User: The target is a cupin type-2 domain-containing protein from Nitrospira.

Target sequence: MRDSVATFTEASPMAVFDVGAQLESVRLQDPAQAEKDRTVILLKTESLRLIFRSFSEGASLPTHKAPGPITVQVLDGQIEFTAGTRTTPVRKGEVLALESGVPHSVKALSDSAILITVAVRPESS

Starting antibody Fv, numbered sequentially along each chain: VH: EVKLVESGGDLVKPGGSLKLSCAASGFTFSSNSMSWVRQTPDKRLEWVATIRSRGGYTYYPDSVKGRFTISRDNAKNTLYLQIDSLKSEDTAIYFCARDPSGKAMDYWGQGTSVTVSS VL: DIVMTQSPATLSVTPGDRVSLSCRASQTIFKFLHWYQQKSHESPRLLIKFADTLESGIPSRFSGSGSGSDFTLSINSVEPEDVGVYYCQNDLDNPSTFGGGTKLEIK

A model of the two together, with the target as the first chain:
């Protein structure tokens, strides 16, 4: 089932996301219909984004920049995170934080799932 | 229902200035980011400015930065675009758009036409 | 800047046809991709946000798919009122950029 992207409104300033359900959805996919690398944007507001992403072993997110500082929480499996000249494994239960504007990439070392939080960088008038 | 009405488009000479307005109604203006998008004569779309709901943060592409100024008056439910140092490539229809999640523009006005010609 | 490339430039179809419009980004944009329809003499209208989420009030014959750099807008049975130009938009970072559009017309 496809999830709707949430945003905050005057009437709804709080949202709860069941990332465990997203993870179970990946695990329970019908093999004939399985989505190999799933990306779900859970929340996008003026200032905050939440992105769920799953990977098959060996899959990657190529080098890119985020519009602000990020965290990457590993929900399952293990990834290799590269930022600047540093490359490090990040395992289930660990959270990586990265400052704004640093180019980075992700490679899955096993079947993996991550939660990405982006604090969107303000720009002055 | 949601309504956005642009005004202030005109024929101007290169180097001139113009101020566009967008009157908003049918939603809580002060709770929404707003954007300007232009459509050039060849029908290409170009985002040119965004302002957050509280007005303290603005965003521009490099192509217009320093020449365009987006602003808003939340008490008057009005969005503005000041366009300075006009160039021929600024000739376009300028649309005002509501932008609740930042650049996913769910309602657009009818546009106002700006022509820059010698 | 992220370049958005749409193909084909023009697509001529018969009512009832299933059609697919392509949009390609010059780098990954995840699902920060939106689709707009512009009919003649009208302003653009949001159809699909975040690659695959149908906007409220849009007919269910429209759907979107894709992630990363390759995206598709599908119309499962084209109707005469679908004539117009379809634009994709990158919404990953500044600047937000649009594709050049695909014109859909009826034979």
């Amino acid at each position: 089932m496809r999830d709707s992207v949430a945003t905050f409104t005057e009437a709804s300033p709080m949202a709860v996301f069941d990332v465990g359900a997203q993870l179970e959805s990946v695990r329970l996919q019908d093999p004939a219909q399985a989505e190999k690398d799933r990306t779900v944007i859970l929340l996008k507001t003026e200032s905050l984004r939440l992105i769920f992403r799953s990977f098959s072993e060996g899959a990657s997110l190529p080098t890119h920049k985020a519009p602000g500082p990020i965290t990457v929480q590993v929900l399952d499996g293990q990834i290799e995170f590269t930022a600047g000249t540093r490359t490090t494994p990040v395992r289930k239960g660990e959270v990586l934080a990265l400052e704004s504007g640093v180019p980075h990439s992700v490679k899955a070392l096993s079947d993996s799932a991550i939660l990405i939080t982006v604090a969107v960088r303000p720009e002055s008038s | 229902e949601v309504k956005l009405v642009e005004s202030g488009g005109d024929l101007v000479k290169p180097g001139g200035s113009l101020k566009l307005s967008c009157a908003a109604s049918g939603f809580t203006f002060s709770s929404n980011s707003m954007s300007w998008v232009r459509q050039t004569p060849d029908k290409r779309l170009e985002w040119v400015a965004t302002i957050r709901s509280r007005g303290g943060y603005t965003y521009y592409p490099d192509s217009v930065k320093g020449r365009f100024t987006i602003s808003r008056d939340n008490a008057k439910n009005t969005l503005y675009l000041q366009i300075d140092s006009l160039k021929s490539e600024d000739t376009a229809i300028y649309f005002c758009a509501r932008d609740p999640s930042g650049k996913a523009m769910d309602y657009w006005g009818q546009g106002t036409s700006v022509t820059v010609s010698s | 800047d992220i370049v958005m490339t749409q193909s084909p430039a023009t697509l001529s179809v018969t009512p009832g046809d299933r059609v697919s419009l392509s949009c390609r980004a010059s780098q990954t944009i995840f699902k920060f991709l939106h689709w707009y329809q512009q009919k003649s003499h009208e302003s653009p209208r949001l159809l699909i946000k975040f690659a695959d989420t149908l906007e409220s009030g849009i007919p269910s014959r429209f759907s979107g798919s894709g992630s990363g750099s390759d995206f598709t807008l599908s119309i499962n049975s084209v109707e005469p009122e679908d004539v117009g130009v379809y634009y994709c938009q990158n919404d990953l970072d500044n600047p937000s950029t649009f594709g050049g559009g695909t014109k859909l017309e009826i034979k």

The structures and binding effects, however plausible, are computed rather than measured.

In the first trial, does heavy-chain Lys103Leu compromise recognition of the target? The lysine, in CDR-H3, makes no steady contact.

Model: No, predicted recognition improves, and this becomes the current lead. Leucine packs against target Val5, Thr7 and Lys44, although CDR-H2 loses hydrogen bonds to target Glu46. An uncharged side chain probably sits more comfortably beside Lys44 than another positive charge.

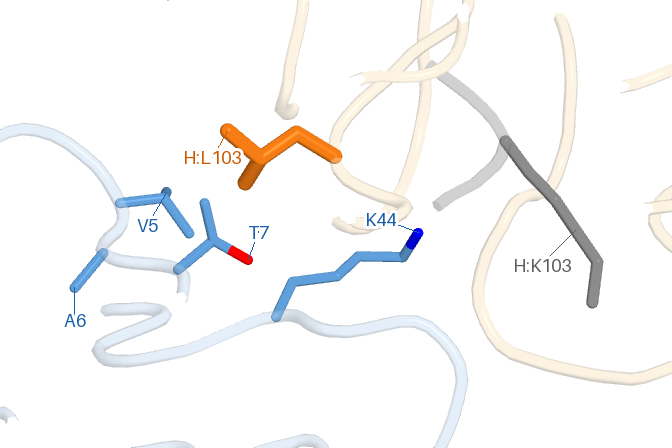
Heavy-chain Lys103Leu near target Val5, Thr7 and Lys44, with the old binder overlaid on the new pose: old side chain gray, new orange, target residues blue. Here and below, any dashes link polar atoms that lie close in one sampled model; some don't hold up in repeat predictions, and the text doesn't count them.

User: Is heavy-chain Ser101Trp expected to keep, gain or lose binding? This serine hydrogen-bonds to target Thr7, Phe8 and Glu46.

Model: It is likely to lose a great deal. Tryptophan lies along target residues Thr7 to Glu10 but keeps only the bond to Thr7. Its bulk may push CDR-H3 out of a close fit.

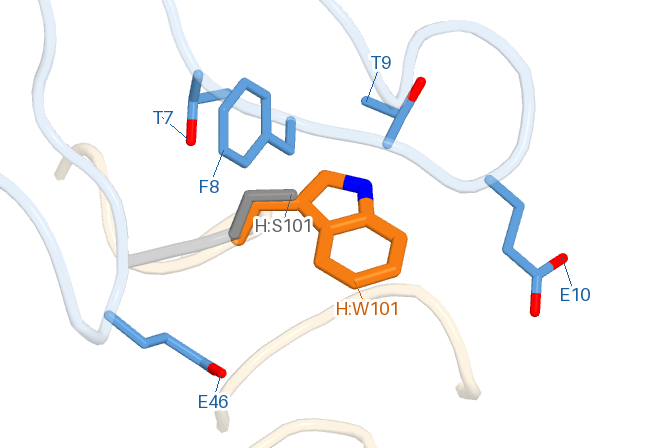
Heavy-chain Ser101Trp with target Thr7, Phe8, Thr9, Glu10 and Glu46.

User: Characterise the effect of heavy-chain Leu103Thr, which replaces the leucine resting on target Val5, Thr7 and Lys44.

Model: Neutral: predicted binding is about the same, so leucine stays. Threonine hydrogen-bonds to target Thr7 and the Lys44 backbone, apparently compensating for the lost packing. Both uncharged residues suit this spot.

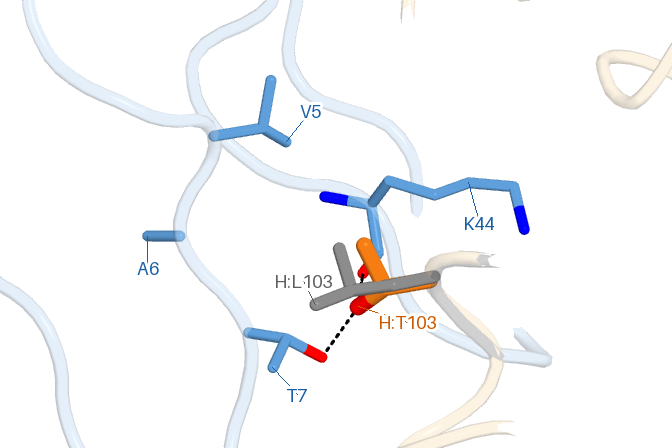
Heavy-chain Leu103Thr with target Val5, Thr7 and Lys44.

User: Would ordering heavy-chain Gly56Ser give me a better binder? This CDR-H2 glycine only grazes target Ser124 and Ser125.

Model: No, an equivalent one is predicted, so glycine stays. Serine merely brushes target Ser125, which suggests this edge of the interface contributes little.

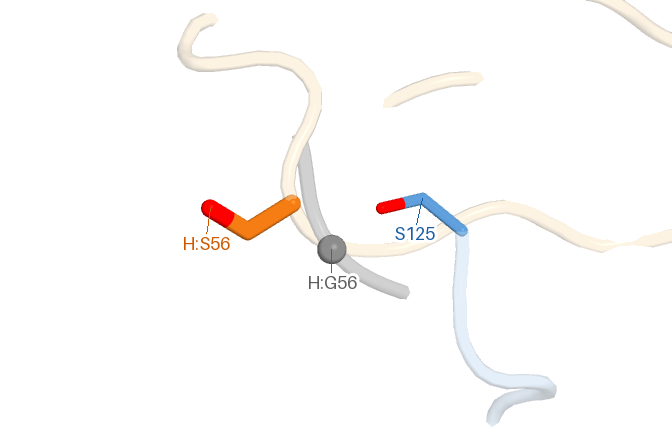
Heavy-chain Gly56Ser beside target Ser125.

User: Does heavy-chain Ser101Gly compromise recognition? The serine packs against target Thr7 and bonds to Thr7, Phe8 and Glu46.

Model: No, modelled recognition improves, making this the current lead. Glycine retains just the backbone hydrogen bond to target Thr7, so the contacts do not explain the gain. Dropping the side chain may relieve crowding or permit a better loop shape.

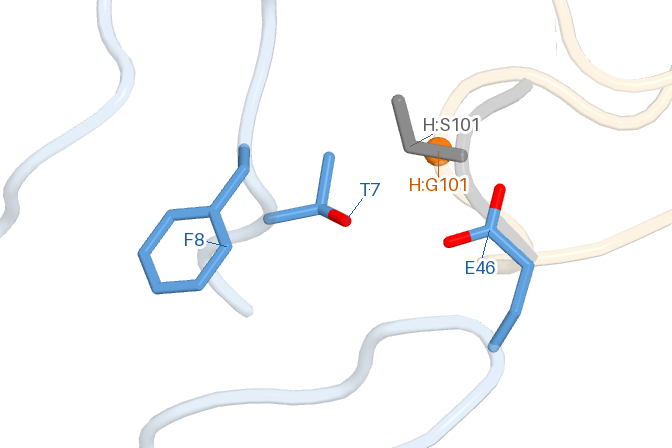
Heavy-chain Ser101Gly with target Thr7, Phe8 and Glu46.

User: Should heavy-chain Pro100Gly keep, gain or lose binding? The proline makes only glancing contact with target Thr7.

Model: A large loss is predicted, and the variant has no reliably modelled binding position. Proline probably holds CDR-H3 in shape, whereas three consecutive glycines could leave it too flexible.

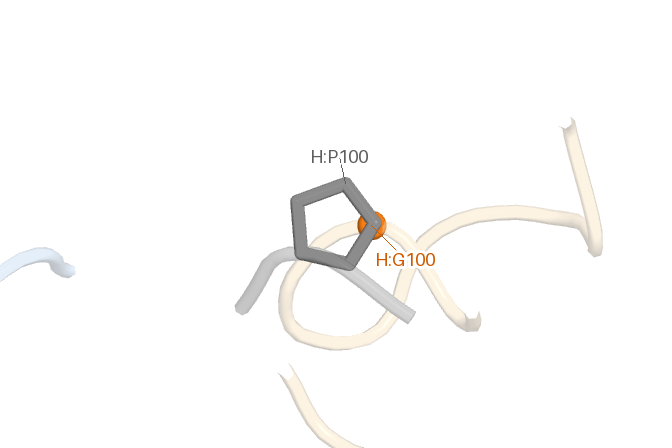
Heavy-chain Pro100Gly, with no target residue near enough to draw.

User: Characterise light-chain Gln27Lys + Phe30Gln, in CDR-L1. Gln27 touches target His64 and bonds to the Lys65 backbone, while Phe30 sits against target Thr39, Ile51, Leu61 and Ile116.

Model: Strongly unfavourable: predicted binding suffers badly, and the complex cannot be modelled with confidence. Taking an aromatic ring from a largely hydrophobic patch is a plausible cause, but this trial cannot separate the two substitutions.

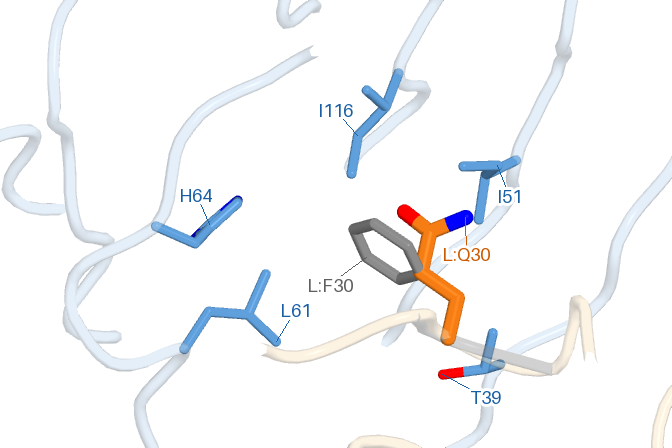
Light-chain Phe30Gln overlaid on the current lead's pose, with target Thr39, Ile51, Leu61, His64 and Ile116.

User: Would heavy-chain Gly101Asn give me a better binder? The glycine's one contact is its backbone bond to target Thr7.

Model: No, a worse one is predicted, so glycine stays. Asparagine keeps that bond, packs against target Thr7 and bonds to the Phe8 backbone, much as serine did. All three side chains tried here fare worse than glycine, suggesting that space or backbone freedom matters more than added contacts.

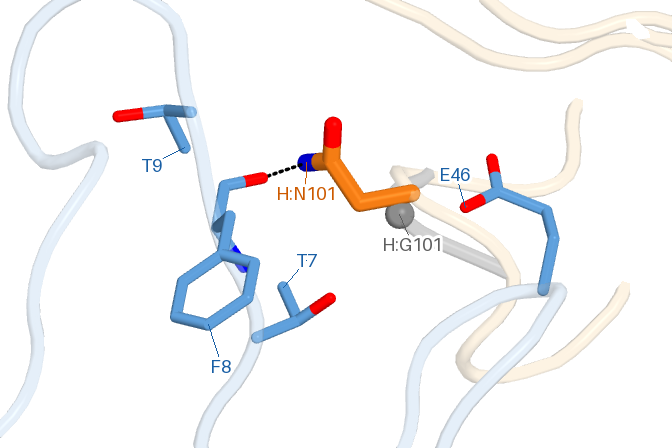
Heavy-chain Gly101Asn with target Thr7, Phe8, Thr9 and Glu46.

User: Does heavy-chain Ser31Asp + light-chain Pro95Tyr compromise recognition? The CDR-H1 serine skims target Glu10, and the CDR-L3 proline has no lasting contact.

Model: No, predicted recognition improves, and both enter the current lead. Light-chain Tyr95 packs against target Glu123 and hydrogen-bonds to it, while heavy-chain Asp31 puts a like charge near target Glu10. The tyrosine's chemistry looks more helpful, but neither substitution is tested alone.

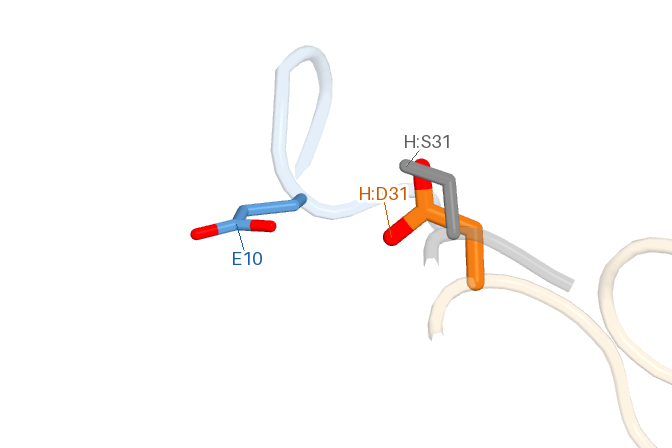
Heavy-chain Ser31Asp beside target Glu10.

User: Is heavy-chain Thr58Pro likely to keep, gain or lose binding? The threonine leans on target Ser125.

Model: It is likely to keep it, and the current lead is unchanged. Proline makes no steady contact, so touching the target's last residue seems dispensable.

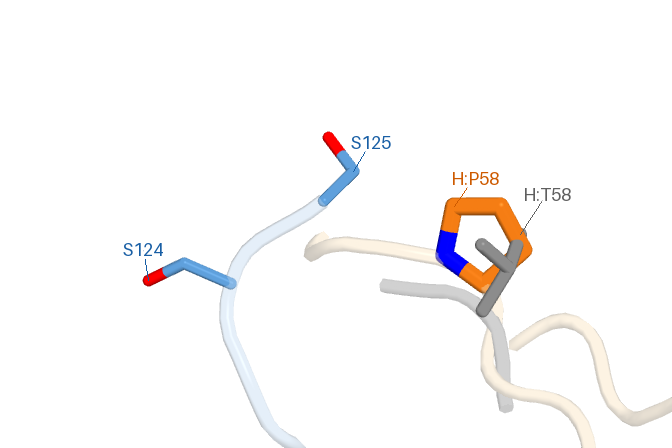
Heavy-chain Thr58Pro near target Ser124 and Ser125.

User: Characterise light-chain Leu92Trp. This CDR-L3 leucine touches target Pro67, and its backbone bonds to target Arg49.

Model: Favourable: predicted binding improves, and this becomes the current lead. Tryptophan keeps the Arg49 bond, spreads across target Ile51, Ala66, Pro67 and Val118, and hydrogen-bonds to the Lys65 backbone. The indole probably fills a hydrophobic hollow that leucine only partly reaches.

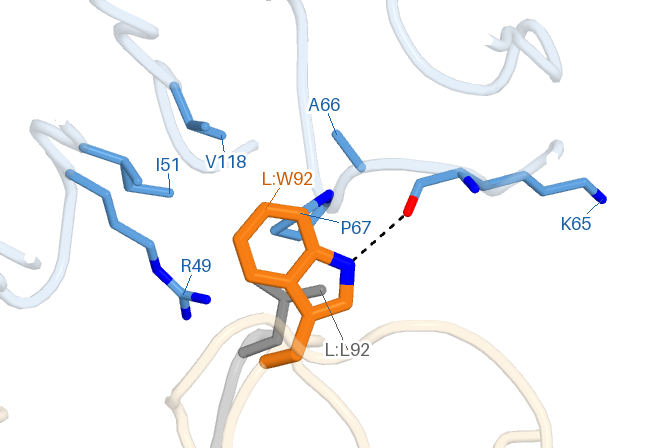
Light-chain Leu92Trp with target Arg49, Ile51, Lys65, Ala66, Pro67 and Val118.

User: Would light-chain Trp92Ile be a better binder to order? It replaces the ring that covers target Ile51, Ala66, Pro67 and Val118 and bonds to Lys65.

Model: No, it is predicted to be worse, so tryptophan stays. Only the backbone bond to target Arg49 survives. Like leucine, isoleucine is hydrophobic but seems too small to span the site, and its side chain cannot donate a hydrogen bond.

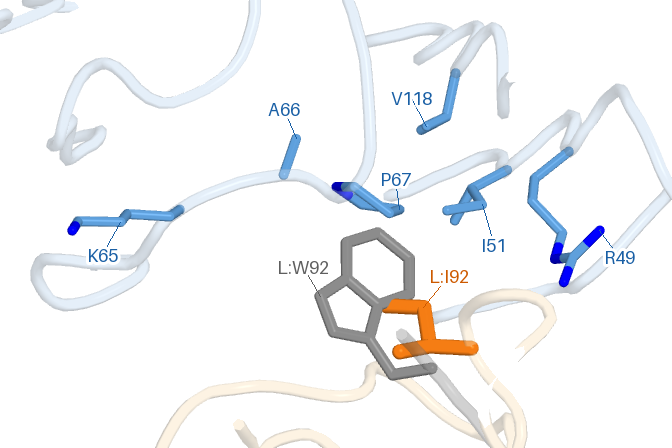
Light-chain Trp92Ile with target Arg49, Ile51, Lys65, Ala66, Pro67 and Val118.

User: Does heavy-chain Tyr57Phe + light-chain Phe32Asp compromise recognition? Tyr57 rests on target Pro122, and Phe32 on target Ile41, Lys44, Arg49 and Ile51.

Model: Yes, predicted recognition is compromised, and neither is kept. Heavy-chain Phe57 still meets Pro122. Light-chain Asp32 forms salt bridges with Lys44 and Arg49 but loses both isoleucines. The charge pairs may not repay the lost hydrophobic packing, though the missing tyrosine hydroxyl could also matter.

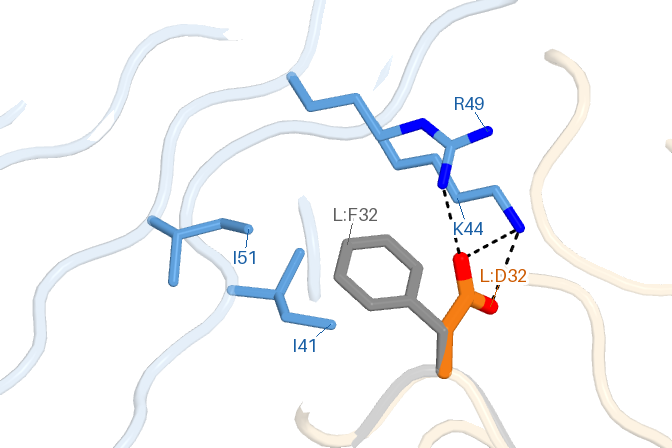
Light-chain Phe32Asp with target Ile41, Lys44, Arg49 and Ile51.

User: Is light-chain Tyr95Gln expected to keep, gain or lose binding? The tyrosine both packs against and hydrogen-bonds to target Glu123.

Model: It is expected to keep it, so tyrosine stays. Glutamine preserves the hydrogen bond without the packing, suggesting that the ring is optional.

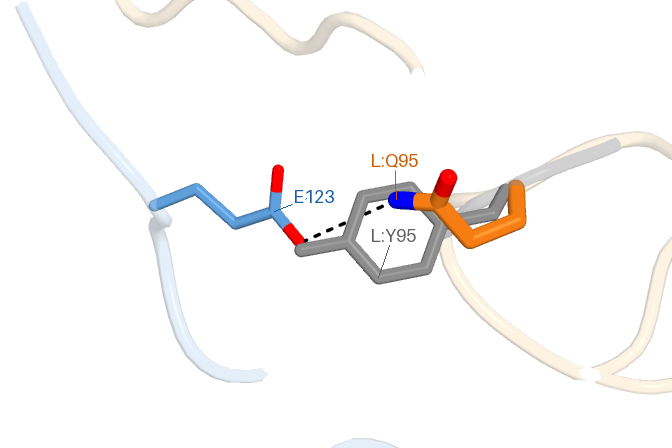
Light-chain Tyr95Gln beside target Glu123.

User: Characterise light-chain Asn94Thr. The asparagine hydrogen-bonds to the backbone of target Arg121.

Model: Neutral: computed binding is essentially unaltered, and asparagine stays. Threonine loses that bond and only lightly touches target Pro67 and Val120, so the bond probably adds little.

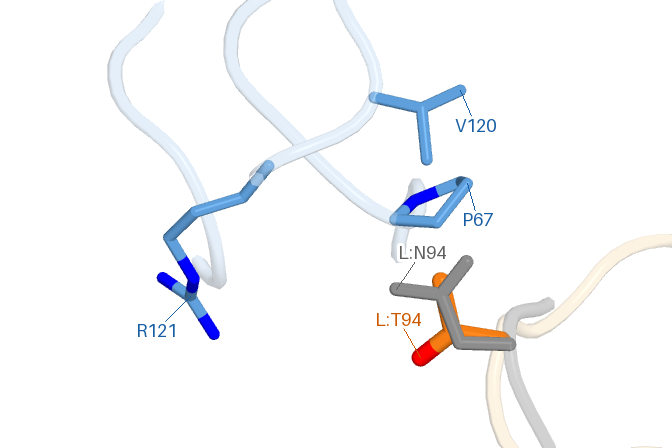
Light-chain Asn94Thr with target Pro67, Val120 and Arg121.

User: Which design is best overall, and what does this target want from a binder?

Model: The best carries heavy-chain Ser31Asp + Ser101Gly + Lys103Leu and light-chain Leu92Trp + Pro95Tyr. Its interface is confidently modelled, and it is predicted to bind far better than the starting antibody.

Its sequence is: VH: EVKLVESGGDLVKPGGSLKLSCAASGFTFSDNSMSWVRQTPDKRLEWVATIRSRGGYTYYPDSVKGRFTISRDNAKNTLYLQIDSLKSEDTAIYFCARDPGGLAMDYWGQGTSVTVSS VL: DIVMTQSPATLSVTPGDRVSLSCRASQTIFKFLHWYQQKSHESPRLLIKFADTLESGIPSRFSGSGSGSDFTLSINSVEPEDVGVYYCQNDWDNYSTFGGGTKLEIK

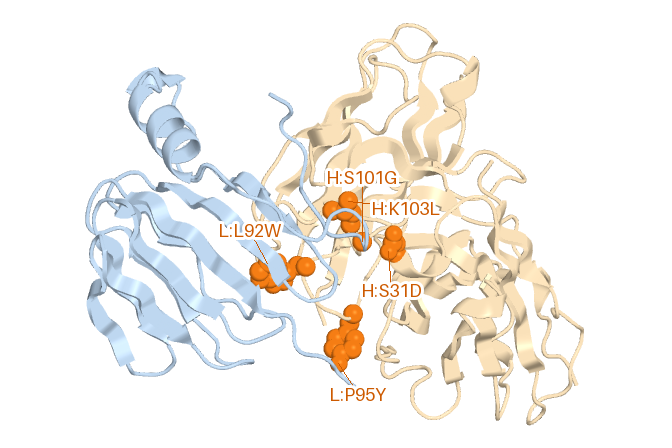
The whole final complex, target pale blue and binder pale orange, with side chains that differ from the start as orange spheres.

The predictions favour aromatic light-chain residues over the target's hydrophobic surface. Trp92 covers target Ile51, Ala66, Pro67 and Val118, while Phe30 and Phe32, each changed only as part of a pair, cover target Ile41, Ile51, Leu61 and Ile116 between them.

Against the target's N-terminal stretch and Lys44, they favour heavy-chain Pro100, glycine at 101, and an uncharged leucine or threonine at 103. Tyrosine or glutamine at light-chain 95 can hydrogen-bond to target Glu123. The model also pairs light-chain Asp91 with target Lys44, heavy-chain Arg54 with target Glu10, and heavy-chain Ser33, Arg52 and Ser53 with target Glu46, though no trial changes these. Heavy-chain 56 and 58 and light-chain 94 tolerate the substitutions tried.

The predictions argue against a side chain at heavy-chain 101, glycine in place of heavy-chain Pro100, a smaller aliphatic residue at light-chain 92 and, less certainly, polar replacements for light-chain Phe30 and Phe32.